A loop tryptophan, in a patch rich in tyrosines and phenylalanines, was the most distinctive residue of this site on a bacterial cyclophilin-like domain-containing protein. All structures and outcomes here came from computational prediction, with nothing measured in an assay.

Target sequence: MKLKITIEGNTATAILYNTPTSRDFVTMLPLTVEMDDYANTEKIFYPSRKLSVQDAPKGFNPSVGDITLYAPWGNIALFYKDFGYSNGLISLGKITSGIEYFKVKGKIAVTFELEQ

Starting 76-residue minibinder: DDLDEIEAAIARLERRQEILDEEFERELRPIEDDDELDGEEKHERRLRLWRRFWDAAEDIREALRELMRERRLRRQ

A model of the two together, with the target as the first chain:
């Protein structure tokens, strides 16, 4: 599944894996949110409802470009730096172009939409 | 040895994160289960709860990042 992502008038692209969590995320699209920096490693936002964690592995080691869900709290995290293995972190997909638009310090307006 | 101490510190922080997550979930449940709240009201309550837990969670994550980096260097 392919995403078009608009950040402050710029365009990024991503793929979403075919998993229960990713399919549930797709049901919320199109989605416009404000994302903010967390721990200087990721942009996060909190969806308006809980996403499915069906069949999710125990954890994940994120890399630059990973789009993830932190299951215990229900936030989406998009990594622009590596971190380390994190229990409860679920991979949704990965940025394929335009990661640089997420490295802007501070809050950003982001629109996620499924590309047809 | 030093690696054993780092592993123990990581385990303690991971346990603290688990406790924090359990507390968050315990406070979240009554918001989710309240039939008197509509979807927008539930979301506003969830956001306030997330904000209350934010600083403690960020502190744990930062400390874990530092220890995991140190562990990686020592395993080389």
């Amino acid at each position: 599944m392919k995403l078009k992502i608009t950040i402050e008038g710029n365009t990024a692209t991503a793929i979403l894996y075919n998993t229960p969590t990713s399919r549930d995320f797709v049901t919320m699209l199109p989605l416009t949110v404000e994302m903010d920096d967390y721990a200087n490693t990721e942009k996060i936002f909190y969806p308006s409802r809980k996403l499915s964690v069906q069949d999710a592995p125990k954890g994940f080691n994120p890399s630059v470009g990973d789009i993830t869900l932190y299951a215990p709290w229900g936030n989406i995290a998009l990594f622009y730096k590596d971190f380390g293995y994190s229990n409860g972190l679920i991979s949704l997909g990965k940025i394929t172009s335009g990661i640089e638009y997420f490295k802007v310090k501070g809050k950003i307006a982001v629109t996620f939409e499924l590309e047809q | 040895d030093d690696l054993d101490e780092i592993e123990a510190a990581i385990a303690r922080l991971e346990r603290r994160q688990e406790i924090l997550d359990e507390e968050f979930e315990r406070e979240l449940r009554p918001i989710e289960d309240d039939d008197e709240l509509d979807g927008e009201e539930k979301h506003e309550r969830r956001l306030r709860l997330w904000r209350r837990f934010w600083d403690a969670a960020e502190d744990i994550r930062e400390a874990l990042r530092e220890l995991m980096r140190e562990r990686r260097l020592r395993r080389q």

The binder's first helix met the target's Trp73, Tyr70 and Pro72. Its second ran from the target's Tyr46 and Ser48, past Trp73 and Tyr38, to Phe83 and Gly84. Each variant was built on the running best and compared with it.

With W54F/E62D introduced, the predicted verdict for binding was no real change. On helix 2, the smaller Phe54 kept the tryptophan's contact with target Tyr38 but lost Ile44, while Asp62 rested against target Ala39, which the glutamate had only grazed. Neither swap was kept.

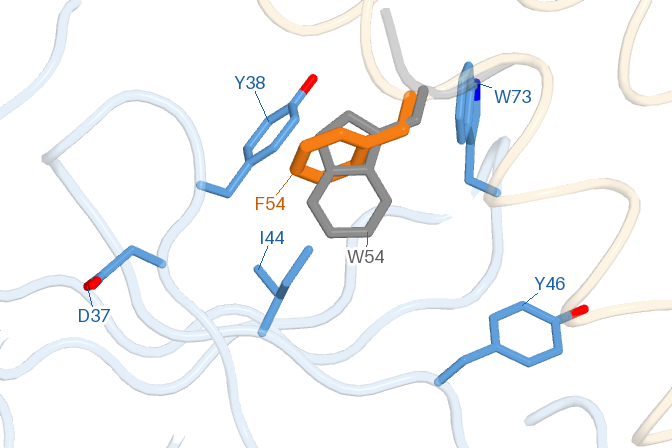
W54F near target Tyr38 and Ile44, with the old side chain gray, the new one orange and target residues blue. These views use one predicted model apiece and draw its polar contacts as dashes; the text counts only contacts that most of the models share.

Our model estimated that R61K left binding about the same. Like the arginine, this helix 2 lysine lay against target Tyr38, Ala39 and Phe83 and formed a salt bridge with Glu42. Either long, positive side chain apparently served, and Arg61 stayed.

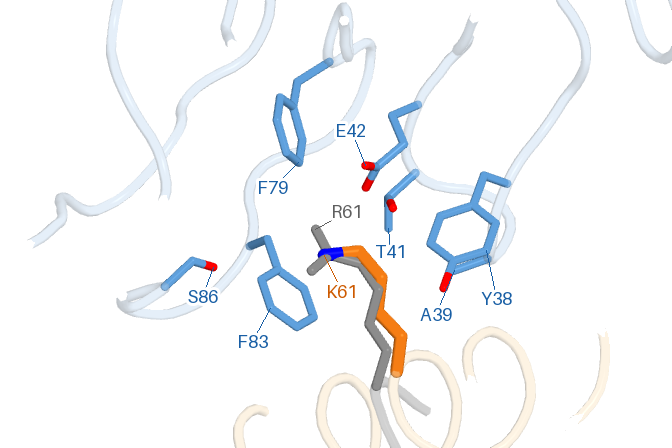
R61K among target Tyr38, Ala39, Glu42 and Phe83.

The F24S/E58L variant was a weaker predicted binder than the running best, and the model could not place it reliably. Serine removed a helix 1 ring that had leaned on target Trp73. Leucine replaced a helix 2 glutamate that had touched target Tyr38 and hydrogen-bonded to the Ala39 backbone. Either loss could have been responsible.

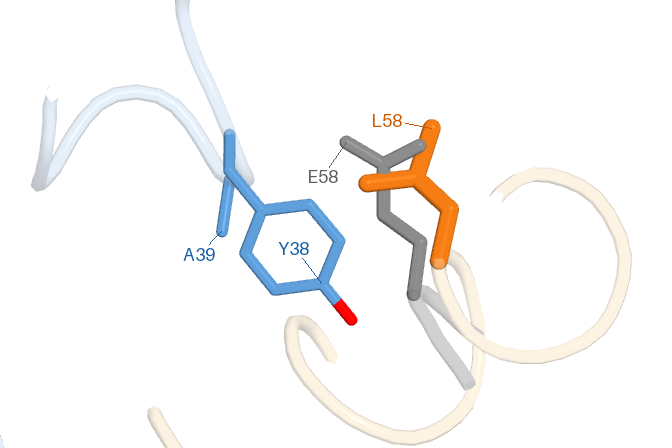
E58L beside target Tyr38 and Ala39.

When H43Y went in, the computed verdict was an improvement. The histidine on helix 2 had touched target Tyr46 and Ser48. Tyrosine kept both, reached Pro47 and added a hydrogen bond to the Tyr46 backbone, so its longer, hydroxyl-tipped ring probably suited this loop better. This became the running best.

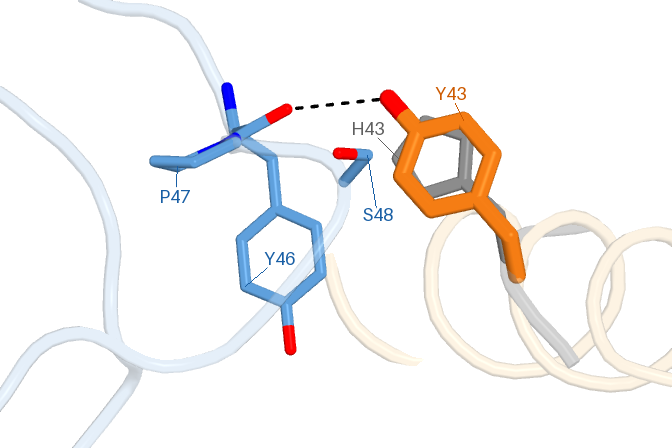
H43Y against target Tyr46, Pro47 and Ser48.

Our model estimated that W50N/E62T sharply diminished binding, leaving no trustworthy pose. Binder Trp50, on helix 2, had nestled among target Ile44, Phe45, Tyr46, Trp73 and Asn75, whereas Glu62 touched only Ala39. A small, polar asparagine could hardly fill the indole's place, making it the likelier culprit, though it was not tested alone.

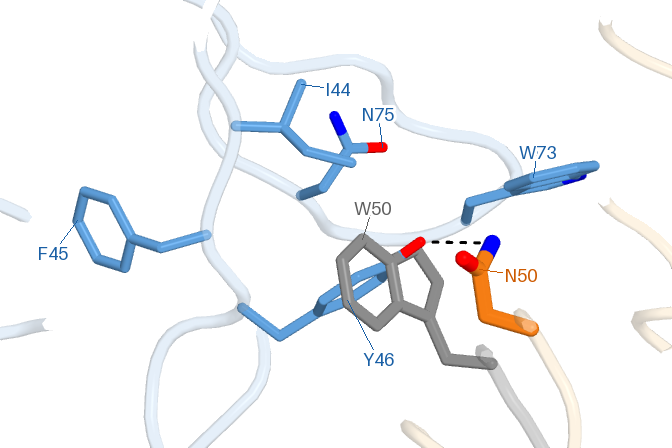
W50N among target Ile44, Phe45, Tyr46, Trp73 and Asn75.

The F24I variant was predicted to bind far more weakly than the running best, with no dependable placement. This lone swap kept the position hydrophobic but removed the ring against target Trp73. Together with the earlier serine, it suggested a need for a flat aromatic face.

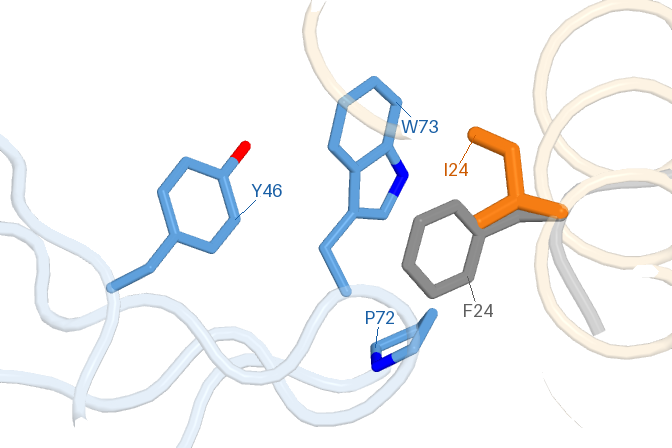
F24I near target Tyr46, Pro72 and Trp73.

With Q17D, the predicted verdict was severe impairment, and the pose became uncertain. The helix 1 glutamine had only brushed target Tyr70 and Trp73, so its contacts did not explain the result. A new negative charge one turn from binder Asp21 might have been unfavorable.

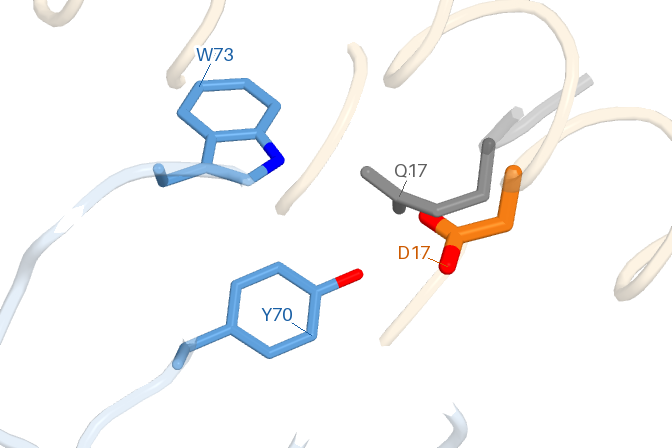
Q17D near target Tyr70 and Trp73.

Our model estimated that R65F/M68F boosted binding. Late in helix 2, Arg65 had touched target Phe83 but sat near the like-charged Lys81. Phe65 removed that pairing and lay against target Thr41, Lys81 and Phe83, while Phe68 added Phe83 to the methionine's Gly84 contact. Charge relief and aromatic packing could both have helped, and the pair was carried forward.

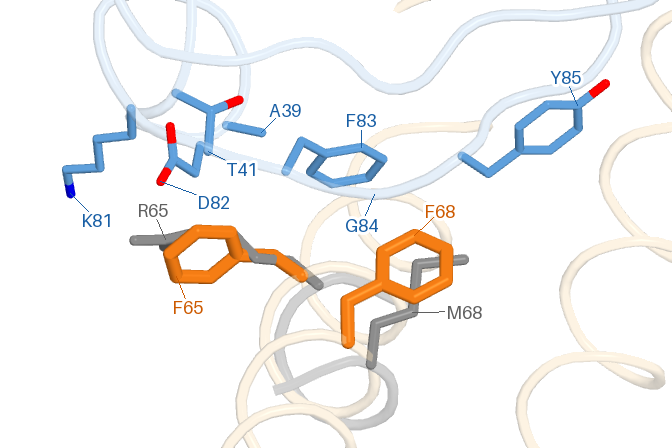
R65F/M68F around target Thr41, Lys81, Phe83 and Gly84.

The A57L/F65Y variant came out as a weaker predicted binder than the running best. On helix 2, Leu57 added target Tyr38 to the alanine's Trp73 contact, and Tyr65 kept the phenylalanine's partners. Binder Gln17 even gained a hydrogen bond to target Tyr70. The contacts offered no clear explanation, though crowding at 57 or an awkward hydroxyl at 65 was possible.

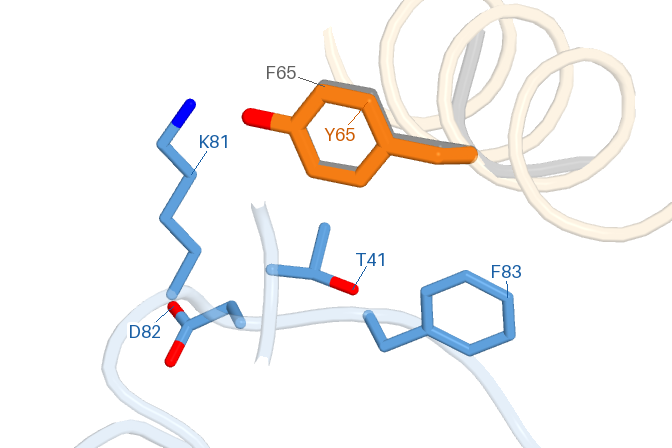
F65Y beside target Thr41, Lys81 and Phe83.

Once Y43F/R46K was introduced, the computed verdict was a large impairment. Both helix 2 residues still touched target Tyr46, but Phe43 lost the hydrogen bond to its backbone, and Lys46 lost the arginine's bond to the target's Ser48 backbone. Binder Trp50 also slipped off target Phe45 and Asn75. Despite small gains elsewhere, these conservative swaps seemed to have loosened the grip on this loop.

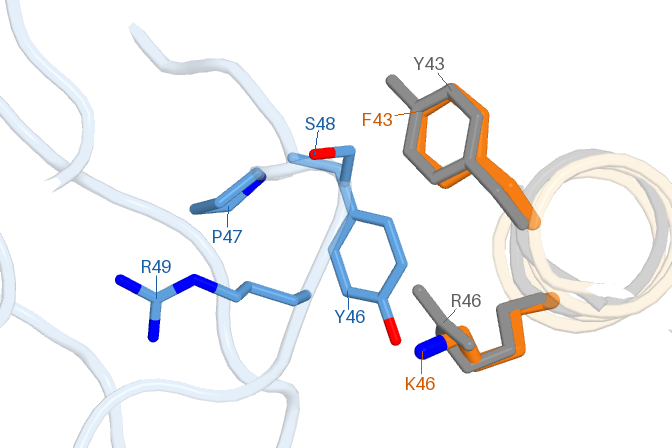
Y43F/R46K along target Tyr46, Pro47, Ser48 and Arg49.

Our model estimated that W54V/R61H greatly boosted binding. Val54 kept target Tyr38 and Ile44, gave up Asp36 and picked up Trp73, while the backbone hydrogen bond to Tyr38 passed from binder position 54 to Ala57. His61 retained the arginine's packing and traded its salt bridge for hydrogen bonds to target Thr41 and Glu42. The smaller side chains may have let the helix seat better, although neither was isolated. Both entered the running best.

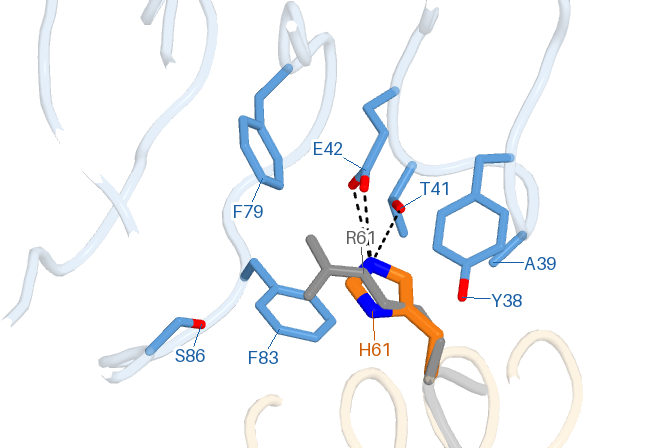
R61H among target Tyr38, Ala39, Thr41, Glu42 and Phe83.

The Y43H/F53R variant was expected to bind far more weakly than the running best and had no reliable pose. It undid the earlier tyrosine swap and put a charge where helix 2's Phe53 had rested on target Trp73. Since His43 had been compatible with a pose in the starting design, the arginine looked more suspect.

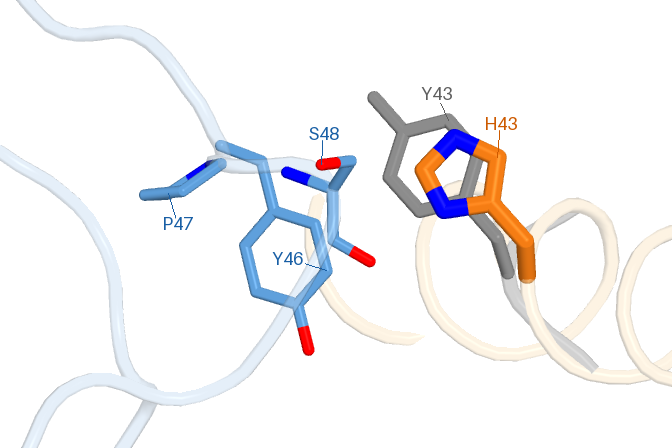
Y43H near target Tyr46, Pro47 and Ser48, with the variant laid onto the earlier design's pose.

With Y43L/A57L, the predicted verdict was again severe impairment, without a credible placement. Leu43 could not reproduce the tyrosine's hydrogen bond to target Tyr46, and Leu57 added bulk where the helix passed close to target Tyr38 and Trp73. Both variants containing Leu57 fared worse, but each carried another swap.

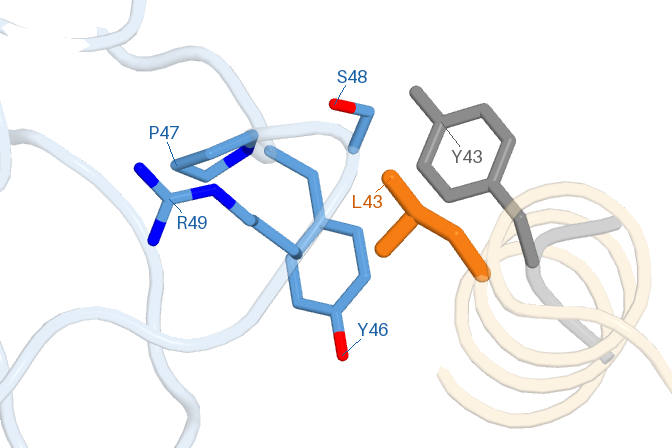
Y43L near target Tyr46, Pro47 and Ser48, with the variant laid onto the earlier design's pose.

Our model estimated that Q17Y/D21S greatly diminished binding, and it settled on no convincing pose. Binder Asp21 had hydrogen-bonded to target Tyr70 and Trp73 and touched Pro72. Serine was probably too short to replace that carboxylate, but the bulky tyrosine at an already sensitive position could also have contributed.

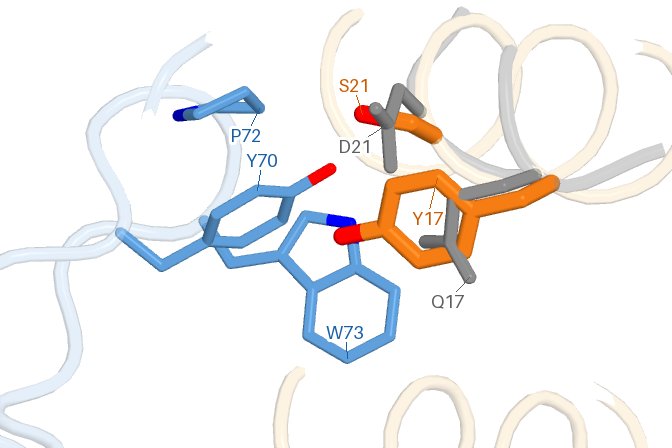
Q17Y/D21S near target Tyr70, Pro72 and Trp73, with the variant laid onto the earlier design's pose.

The H61S/E62Q variant was a much weaker predicted binder than the running best. Ser61 hydrogen-bonded to target Tyr38 but lost the histidine's contacts with Ala39, Thr41, Glu42 and Phe83, while Gln62 stayed on Ala39. The pose shifted, and binder Trp50 lost target Phe45 and Asn75. Position 61 apparently needed the reach to Glu42 that arginine, lysine and histidine all had.

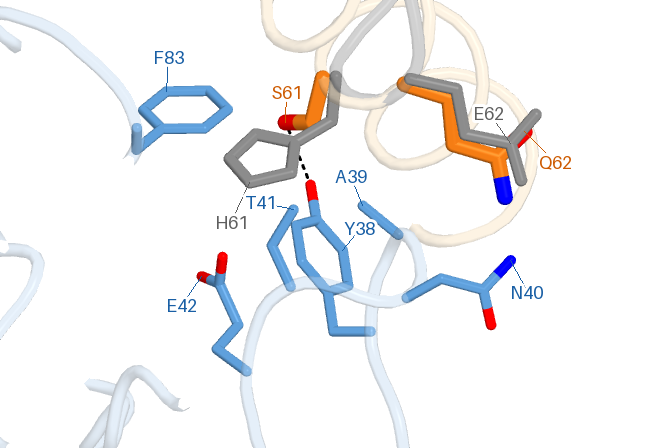
H61S/E62Q near target Tyr38, Ala39, Thr41, Glu42 and Phe83.

When Y43F/A57G was introduced, the computed verdict was a large impairment. The binder moved, leaving Phe43 away from target Tyr46 and only grazing Tyr85. Gly57 held neither of the alanine's partners, target Tyr38 and Trp73, and binder Glu58 lost its bond to the target's Ala39 backbone. The missing hydroxyl and glycine's poor helix propensity were both plausible causes.

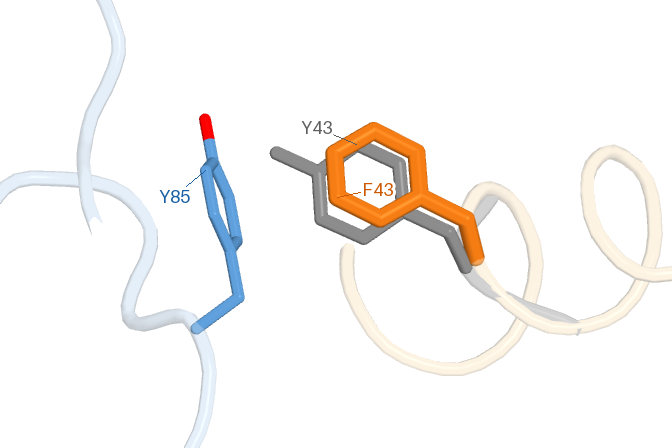
Y43F near target Tyr85, with the old binder laid onto the new pose.

Our model estimated that L47E/F68L sharply diminished binding, with the placement left in doubt. Glutamate put a charge where helix 2's Leu47 had touched target Tyr46, and Leu68 removed the ring lying on target Phe83 and Gly84. Either could have disrupted the packing.

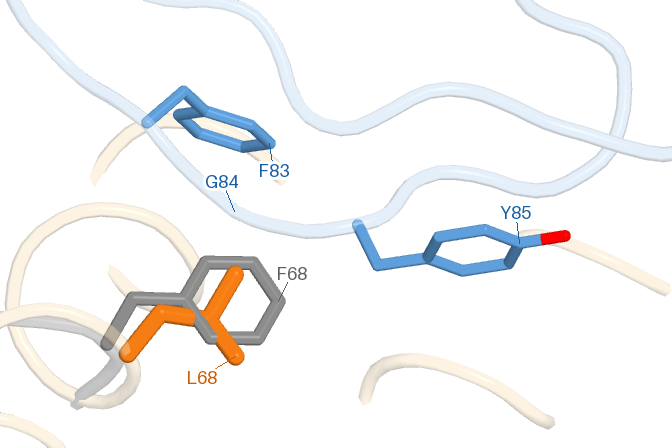
F68L near target Phe83, Gly84 and Tyr85, with the variant laid onto the earlier design's pose.

The overall best design carried H43Y/W54V/R61H/R65F/M68F. It was predicted to bind far better than the start, with a confidently modelled interface.

Final sequence: DDLDEIEAAIARLERRQEILDEEFERELRPIEDDDELDGEEKYERRLRLWRRFVDAAEDIHEALFELFRERRLRRQ

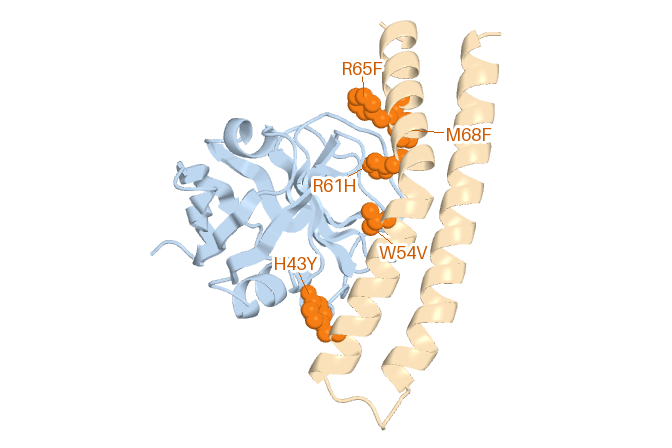
The whole final complex, with the target pale blue, the binder pale orange and side chains that differ from the start as orange spheres.

Overall, the predictions favored surrounding target Trp73 with the binder's aromatic Phe24, Trp50 and Phe53, with Asp21 hydrogen-bonding to it and to Tyr70. At the target's Tyr46 loop, they favored Tyr43 and Arg46 as partners for the backbone, backed by a hydrophobic Leu47. Near target Tyr38, they favored compact Val54 and Ala57, Glu58 for the Ala39 backbone, and His61 reaching Thr41 and Glu42. Around target Phe83, they favored phenylalanines at 65 and 68.

The clearest binder swaps to avoid were isoleucine at 24 and aspartate at 17, each damaging on its own in the model. From paired swaps, and so less certainly, the predictions also disfavored losing Tyr43's hydroxyl, shrinking 21, 50 or 68, serine at 61, leucine or glycine at 57, and charges at 47 or 53.